Q: What surface does this minibinder cover on its target, a YkuD domain-containing protein?

The target sequence is: MRQVTIIVTSFTLANAHIPSYPDSQNYQILYRVPLYRIYVEGRDAANNLVQEDFEAIRFGVHKSTSSQPMVVGMAQAQTHTLSWEDISTMPGNAWRVYDGFFIHEGPEYPLNGNFGSIGCVEICGVSEWDRFNKVIKDLTGVNNYNQISNSNLLTAEYEIATRPPLIQV

The 67-residue starting binder is: RKYKVYSKDGIELTEEQVEKILNFAEPEGPPIAFAKEINGKLVVVEVELDEDGIYNIYLELPKDPIQ

Co-folded model of the target and the binder:
């Protein structure tokens, strides 16, 4: 069993268009947020250093009925051991990072405006969530999500980032 | 740190829970919102720091799945 680290970087690549969380406007109001480079790092069975890269939504937009919209998400440097969760309140499963912050599947097409965020990391792209989890299993050498969790094999390291400005599309 | 709690849906916080909320929110920089597990339920927390130096903590149950 080998340790694997997810690096949630401060490096921006592209953009997503997302509704606020919650969305009360049936996707009529969208915000532009950056996509961030995410690395999954570890060693393979031959002890070679491996780094795979992904794109993710890191910051989302929150708007309650009584507040103005605000950009939300983890901006401070921090490190967390992850656990696999079967989350009945969202599509599919996720890695719990800390409390109500997760890493989970994001939009296949980030500009389509159908994925909000209250600050979870959302892995974007066609089949990229499947590749993300396959890389984790390959690098840990463990083909069981609960065993990865119970053995503390997976950590996420957040780089400090500047919170992006609020930009309405 | 001075604070006030504003709760929808009858959500109550212990002093320990307030301390954890503020320990997270302060370095991130209010205003901020996030999901937190409170008494077995995911709750949306919003924290603002007002001009009197009071942390205002707003709690409500989520209207959509956490994302």
């Amino acid at each position: 069993m080998r340790q694997v680290t997810i690096i949630v970087t401060s490096f921006t690549l592209a953009n997503a268009h997302i509704p606020s969380y919650p969305d009360s406007q049936n996707y009529q109001i969208l915000y532009r947020v950056p996509l961030y480079r995410i690395y999954v790092e570890g060693r393979d069975a031959a002890n070679n250093l491996v780094q795979e890269d992904f794109e993710a939504i890191r910051f989302g937009v929150h708007k309650s009925t009584s507040s103005q919209p605000m950009v939300v998400g983890m901006a401070q440097a921090q490190t967390h051991t992850l656990s696999w969760e079967d989350i009945s309140t969202m599509p599919g499963n996720a890695w719990r990072v800390y409390d109500g912050f997760f890493i989970h599947e994001g939009p296949e097409y980030p500009l389509n405006g159908n994925f909000g965020s209250i600050g979870c990391v959302e892995i974007c792209g066609v089949s990229e969530w499947d590749r993300f989890n396959k890389v984790i299993k390959d690098l840990t050498g463990v083909n069981n999500y609960n065993q990865i969790s119970n053995s503390n094999l997976l950590t996420a390291e957040y780089e400090i980032a500047t919170r992006p400005p609020l930009i309405q599309v | 740190r001075k604070y006030k709690v504003y709760s929808k849906d009858g959500i109550e916080l212990t002093e320990e829970q307030v301390e954890k909320i503020l320990n997270f929110a302060e370095p991130e920089g209010p205003p901020i919102a996030f999901a937190k597990e409170i008494n077995g339920k995911l709750v949306v927390v919003e924290v603002e720091l007002d001009e009197d130096g009071i942390y205002n903590i707003y709690l409500e149950l989520p209207k959509d799945p956490i994302q």

A: It covers a mixed surface of strands and loops. The binder's first helix lies against target Met74, Gln76 and Phe101, its second strand runs along target Asp99 and Gly100, and its tail reaches target Tyr21, Phe102 and Ile118. Every structure and outcome here is a computed prediction, not a laboratory measurement. Each step is compared with the best design so far, called the reference.

Q: Does the p.Pro65Arg variant outperform the starting binder?

A: No, it is predicted to underperform badly. Binder Pro65 sits in the tail, against target Thr89 and Met90. With arginine, the binder cannot be placed reliably, so its new contacts are unknown. Proline restricts the backbone and may help shape the tail.

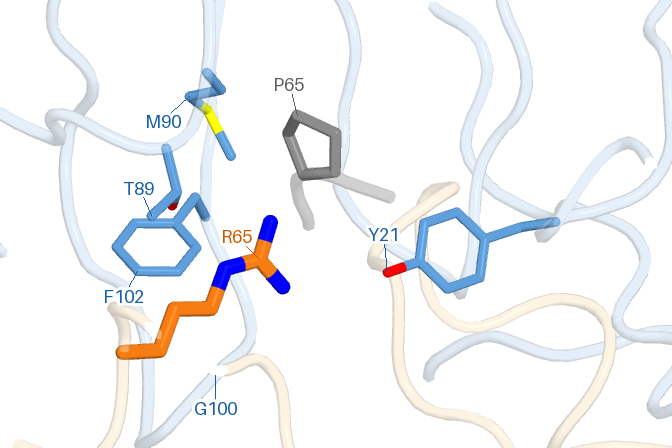
The p.Pro65Arg variant is laid onto the reference pose, with the old side chain gray, the new one orange, and target Thr89, Met90 and their neighbours blue. In every panel, a dashed line is a polar contact in that particular model; the text counts only contacts that most of the models share.

Q: Following p.Asp64Lys, how does the binder compare with the reference?

A: It is predicted to bind worse. This tail position keeps its packing and backbone hydrogen bond with target Tyr21, and lysine adds contact with target Pro22. The replacement reverses a charge, but the contacts do not explain the loss.

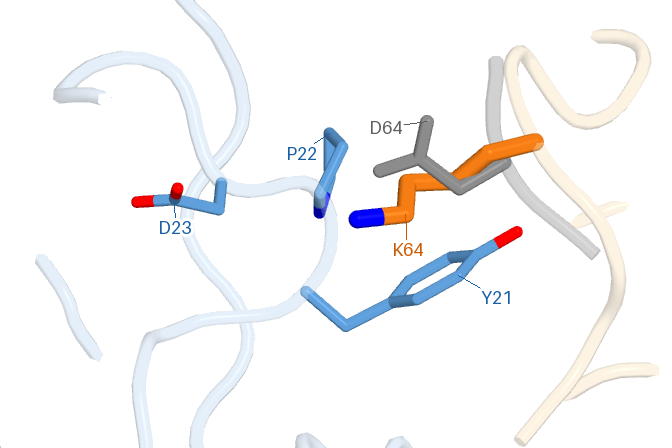
The p.Asp64Lys replacement is shown beside target Tyr21, Pro22 and Asp23.

Q: Tell me plainly whether p.Leu42Asp helps or harms binding.

A: It harms predicted binding. Leu42, on the binder's third strand, only grazes target Thr89 and Gly100. Aspartate makes no consistent contact, and binder Glu37 loses its salt bridge to target Arg96. A charge may fit poorly where a hydrophobic side chain sits.

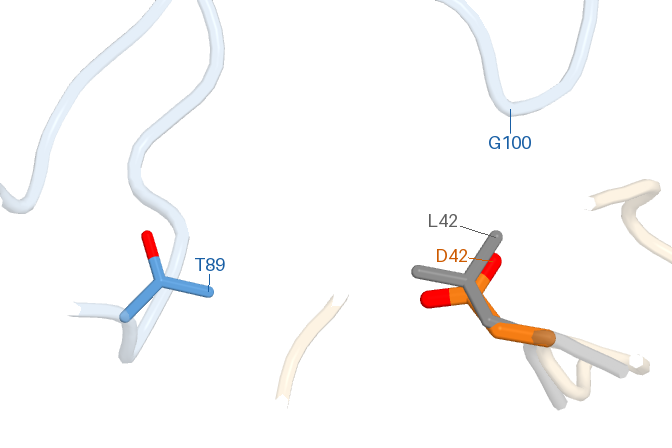
Target Thr89 and Gly100 appear with p.Leu42Asp.

Q: Would p.Glu46Asn make binding worse or better?

A: Worse, by the prediction. Glu46, also on the binder's third strand, rests against target Met70, while asparagine only brushes target Met70 and His62. The shorter, neutral side chain probably lacks the reach to engage them.

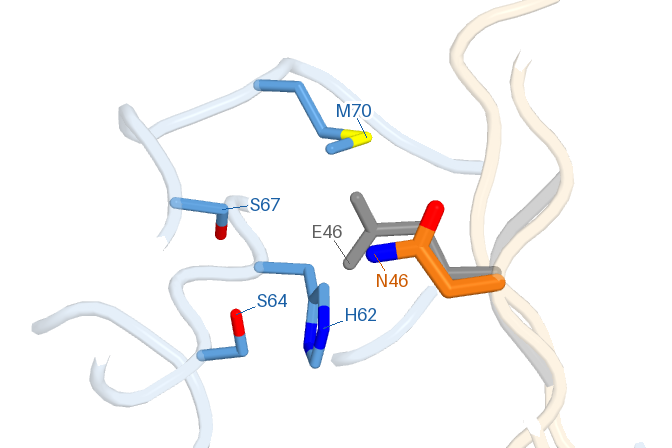
The close-up shows p.Glu46Asn with target His62 and Met70.

Q: True or false: the p.Gln67Ser variant binds less tightly than the reference.

A: False; it is predicted to bind more tightly and becomes the reference. The binder's last residue keeps its backbone-to-backbone hydrogen bond with target Ile118. Where glutamine merely lies against target Gly116, serine hydrogen-bonds to that residue's backbone and touches target Phe115. Its hydroxyl seems well placed for this loop.

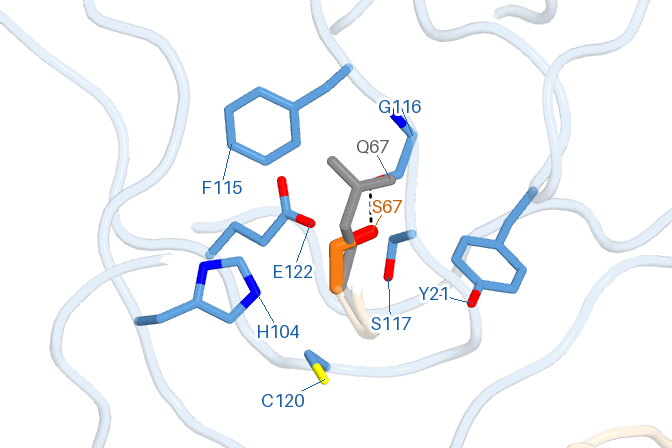
The p.Gln67Ser replacement is shown near target Phe115, Gly116 and Ser117.

Q: Does the p.Pro65Phe variant outperform this new reference?

A: No, its modelled binding is far worse. Here binder Pro65 only skims target Tyr21, and phenylalanine adds just faint contact with target Thr89 and Met90. Some packing appears elsewhere, but binder Lys63 and Asp64 lose theirs, and binder Pro27 loses its backbone hydrogen bond to target Gln76. Two unlike replacements faring badly suggests that proline matters for its shape.

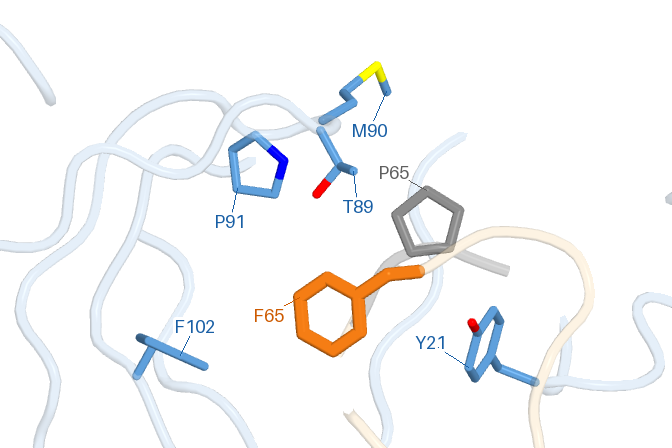
Target Tyr21, Thr89 and Met90 appear with p.Pro65Phe.

Q: Following p.Lys36Asp, how does binding compare?

A: It is predicted to be much worse. Lys36, on the binder's second strand, forms a salt bridge with target Asp99. Aspartate instead brings two negative charges together, and their repulsion is the likely cause. Binder Lys20 picks up a bridge to target Asp99 without rescuing the design.

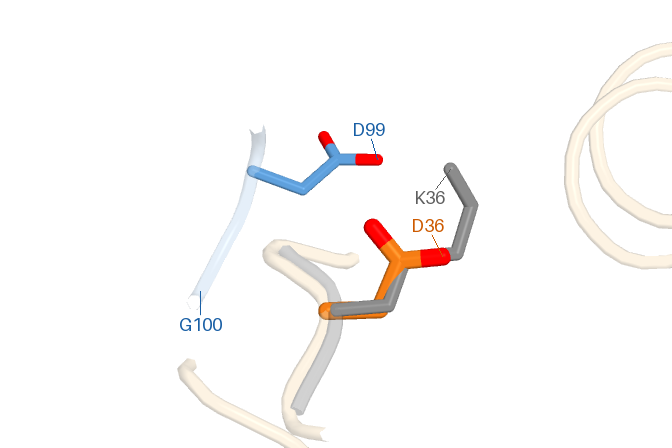
The close-up shows p.Lys36Asp with target Asp99 and Gly100.

Q: Plainly, does p.Glu37Asp help or harm?

A: It greatly harms predicted binding. Binder Glu37 forms a salt bridge with target Arg96, and its backbone hydrogen-bonds to target Asp99. The variant has no dependable binding arrangement. Aspartate keeps the charge but is one carbon shorter, so reach probably matters.

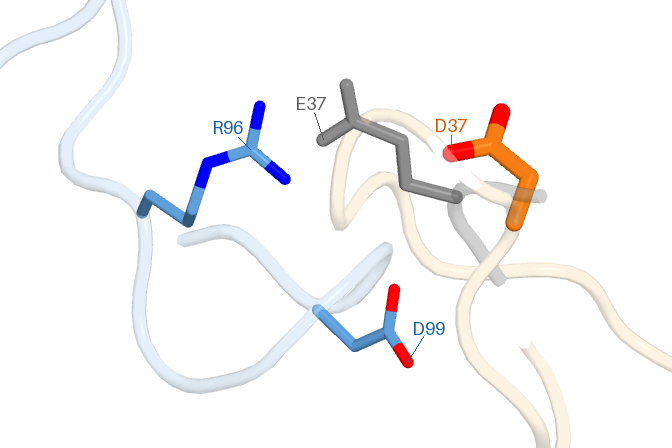
The p.Glu37Asp variant is laid onto the reference pose beside target Arg96 and Asp99.

Q: Hypothetically, would p.Pro31Trp make the binder worse or better?

A: Far worse, as modelled. Pro31, in a binder loop, lies against target Met70. Tryptophan keeps that contact and reaches target Ser67, but binder Pro27 loses its hydrogen bond to target Gln76, and binder Glu28 loses its contacts with target Met74 and Ala75. The bulky ring, or the loss of proline's stiffness, may displace the neighbouring helix end.

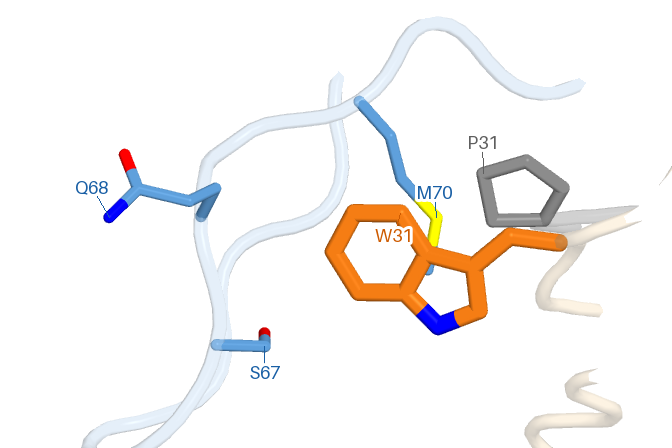
Target Ser67, Gln68 and Met70 appear with p.Pro31Trp.

Q: True or false: p.Glu28Phe weakens binding.

A: True, and the predicted loss is large. Glu28, in the binder's first helix, hydrogen-bonds to target Gln78 and the backbone of target Ala75 and Gln76. It also lies against target Met74 and forms a salt bridge with target Arg163. A phenyl ring cannot make those polar bonds, which may be why no convincing placement emerges.

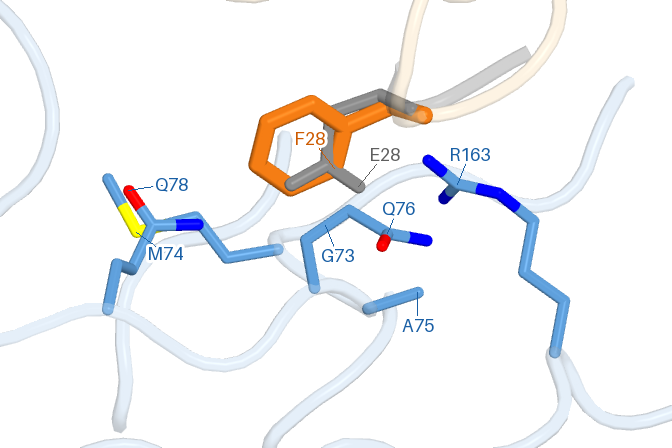
The p.Glu28Phe variant is laid onto the reference pose among target Ala75, Gln76, Gln78 and Arg163.

Q: Does the p.Glu28Gln variant outperform the reference?

A: No, it is predicted to fall far short. Glutamine keeps packing against target Gln76, the bond to target Gln78 and the backbone bond to target Arg163. It loses the salt bridge, both bonds to the target backbone and contact with target Met74. Since the two side chains are nearly the same size, the charged carboxylate appears to be the key.

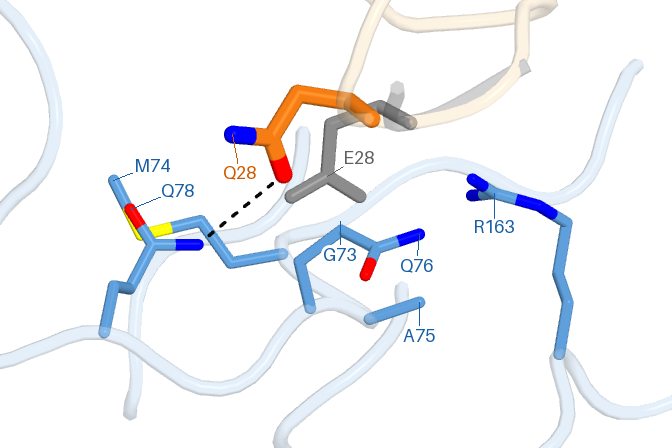
The close-up shows p.Glu28Gln with target Met74, Gln76, Gln78 and Arg163.

Q: Following p.Pro27Arg, how does the binder compare?

A: It is predicted to bind better and becomes the reference, with p.Gln67Ser retained. Proline at this helix position offers a backbone hydrogen bond to target Gln76. Arginine instead lies along that residue and hydrogen-bonds to target Gln78. A long hydrogen-bond donor plausibly suits this pair of glutamines.

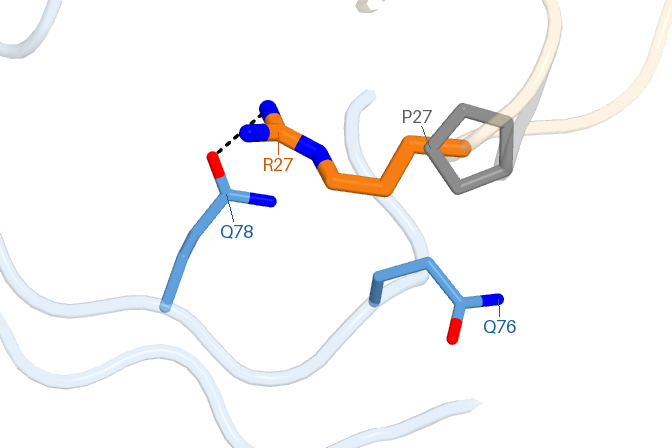
The p.Pro27Arg replacement is shown beside target Gln76 and Gln78.

Q: Tell me whether p.Ser67Arg helps or harms.

A: Neither, really; predicted binding is similar, so serine stays. Arginine keeps the backbone hydrogen bonds to target Ser117 and Ile118, touches target His104 and Phe115, and forms a salt bridge with target Glu122. However, the bond to target Gly116 disappears, and binder Pro65 loses its packing against target Thr89. The gains and losses may cancel.

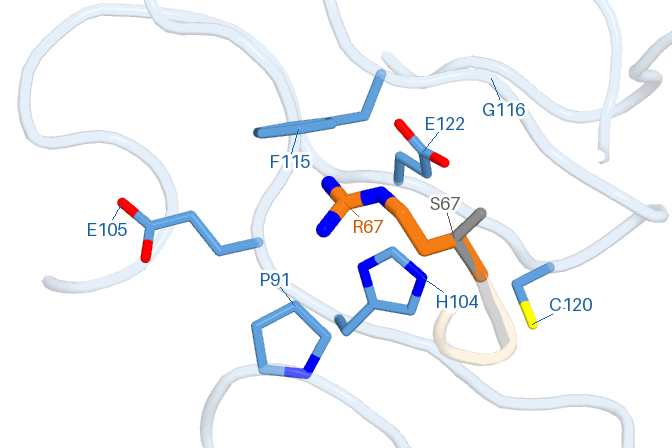
Target His104, Phe115 and Glu122 appear with p.Ser67Arg.

Q: Would p.Ile66Leu make binding worse or better?

A: Much worse, by the prediction. Either side chain at this tail position rests on target Phe102, and the only contact lost is between binder Pro65 and target Thr89. That hardly explains so large a drop, though isoleucine's branching near the backbone may help position the tail.

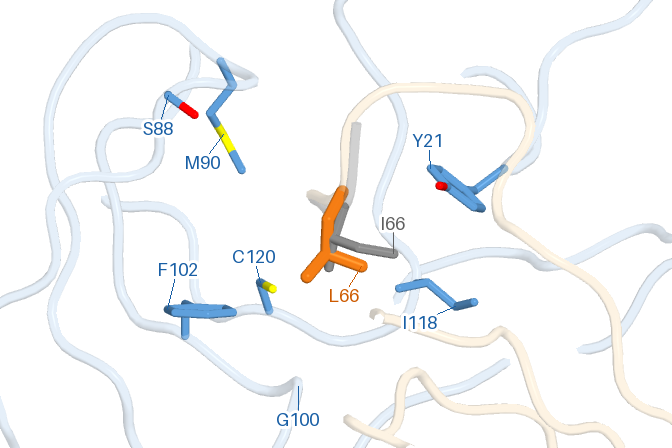
The close-up shows p.Ile66Leu with target Met90, Phe102 and Ile118.

Q: True or false: the p.Leu42Met variant binds less tightly.

A: False; computed binding is roughly equal, and leucine stays. Methionine turns faint contact with target Gly100 and Phe102 into closer packing, while binder Pro65 and Ile66 gain contact with target Met90. Taken with the aspartate step, this suggests that a hydrophobic residue suits the position, but extra contact adds little.

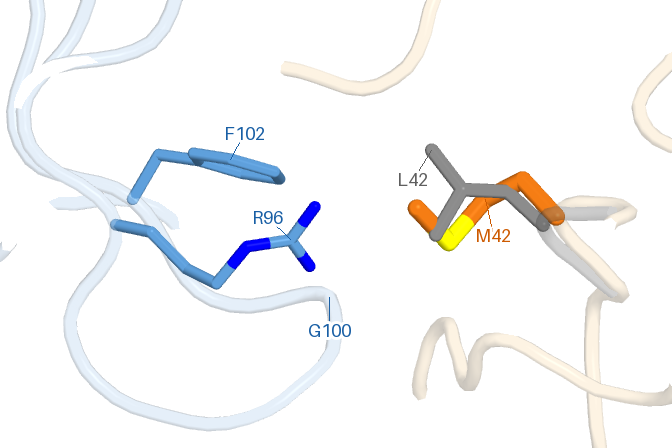
The p.Leu42Met replacement is shown near target Arg96, Gly100 and Phe102.

Q: Does the p.Glu46Leu variant outperform the reference?

A: No, it is predicted to underperform by a wide margin. In this reference, binder Glu46 hydrogen-bonds to target His62 and touches target Met70. Leucine touches both but cannot form the bond. Despite new packing elsewhere, binder Arg27 and Ala35 lose some of theirs, and binder Glu37 loses its bridge to target Arg96. Given the asparagine step too, the position seems to need both length and polarity, perhaps charge.

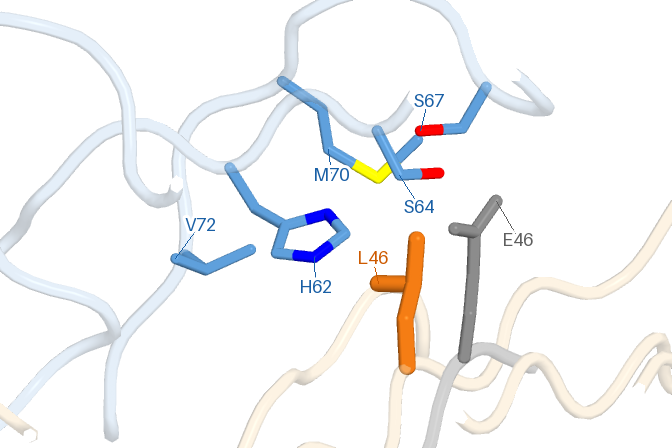
Target His62, Met70 and Val72 appear with p.Glu46Leu.

Q: Following p.Ser67Trp, how does binding compare?

A: It is modelled as far worse. Tryptophan spreads across target Tyr21, Pro91, His104, Phe115 and Gly116, but gives up the hydrogen bonds to target Gly116, Ser117 and Ile118. Binder Ile66 also loses its packing against target Phe102. Glutamine, serine and arginine all preserve the backbone pairing with target Ile118, so its loss may outweigh the added surface.

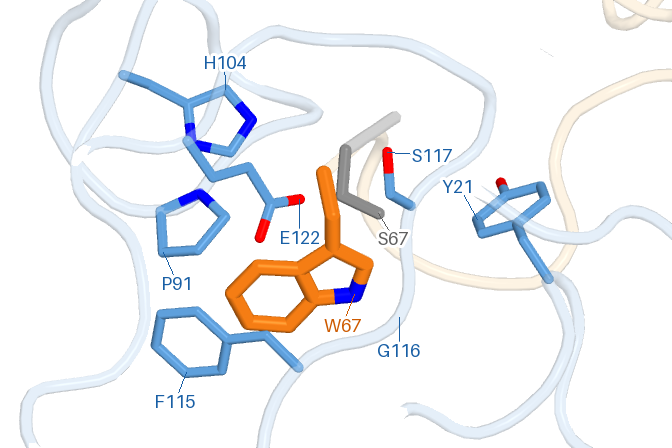
The close-up shows p.Ser67Trp with target Tyr21, Pro91, His104 and Phe115.

Q: Plainly, does p.Asp64Glu help or harm?

A: Neither, in the prediction, so aspartate stays. Both acids lie against target Tyr21 and Pro22 and hydrogen-bond to target Tyr21 and Asp23, while binder Ile66 gains contact with target Tyr21. Since lysine fares worse, charge may matter more here than exact length.

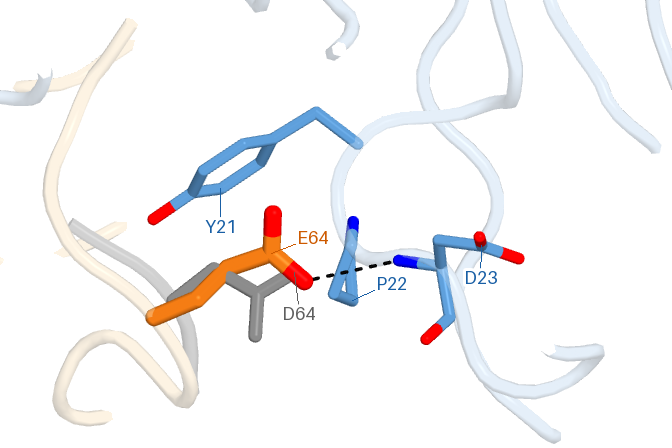
The p.Asp64Glu replacement is shown beside target Tyr21, Pro22 and Asp23.

Q: Which design is best overall?

A: The one carrying p.Pro27Arg + p.Gln67Ser. It is predicted to bind far better than the starting binder, with a confidently modelled interface.

Its sequence is: RKYKVYSKDGIELTEEQVEKILNFAEREGPPIAFAKEINGKLVVVEVELDEDGIYNIYLELPKDPIS

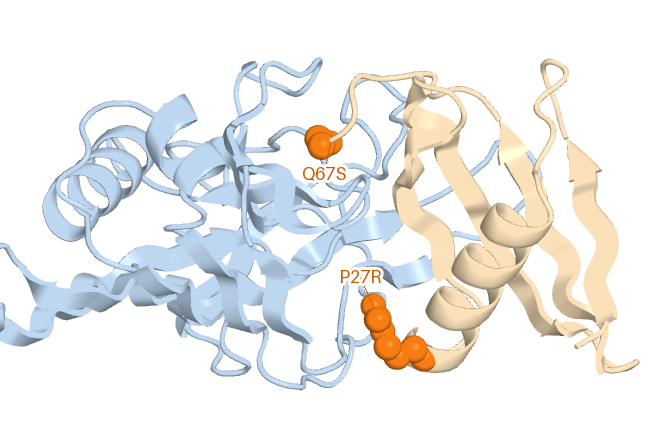
The whole complex is shown with the target pale blue, the binder pale orange and the side chains of p.Pro27Arg + p.Gln67Ser as orange spheres.

Q: What does this target want from a binder?

A: The predictions favor well-placed polar groups around a hydrophobic contact. Binder Phe24 and Phe34 cover target Phe101, and binder Ala35 pairs with the backbone of target Gly100, though no step tests those three.

On the binder's helix, they favor Glu28 for target Arg163 and the nearby backbone, and a long donor, Arg27, for target Gln78. On its strands, they favor positive Lys36 opposite target Asp99, full-length Glu37 opposite target Arg96, Glu46 beside target His62, and leucine or methionine at position 42. In its tail, they favor an acid at 64, then Pro65, Ile66, and a serine or arginine that keeps the backbone paired with target Ile118.

They disfavor reversing or removing the charges tested, shortening the side chains at binder positions 37 and 46, swapping binder Ile66 even for leucine, and putting bulky residues in place of binder Pro31 or Pro65. Above all, they disfavor extra hydrophobic contact gained at the cost of hydrogen-bond networks and salt bridges.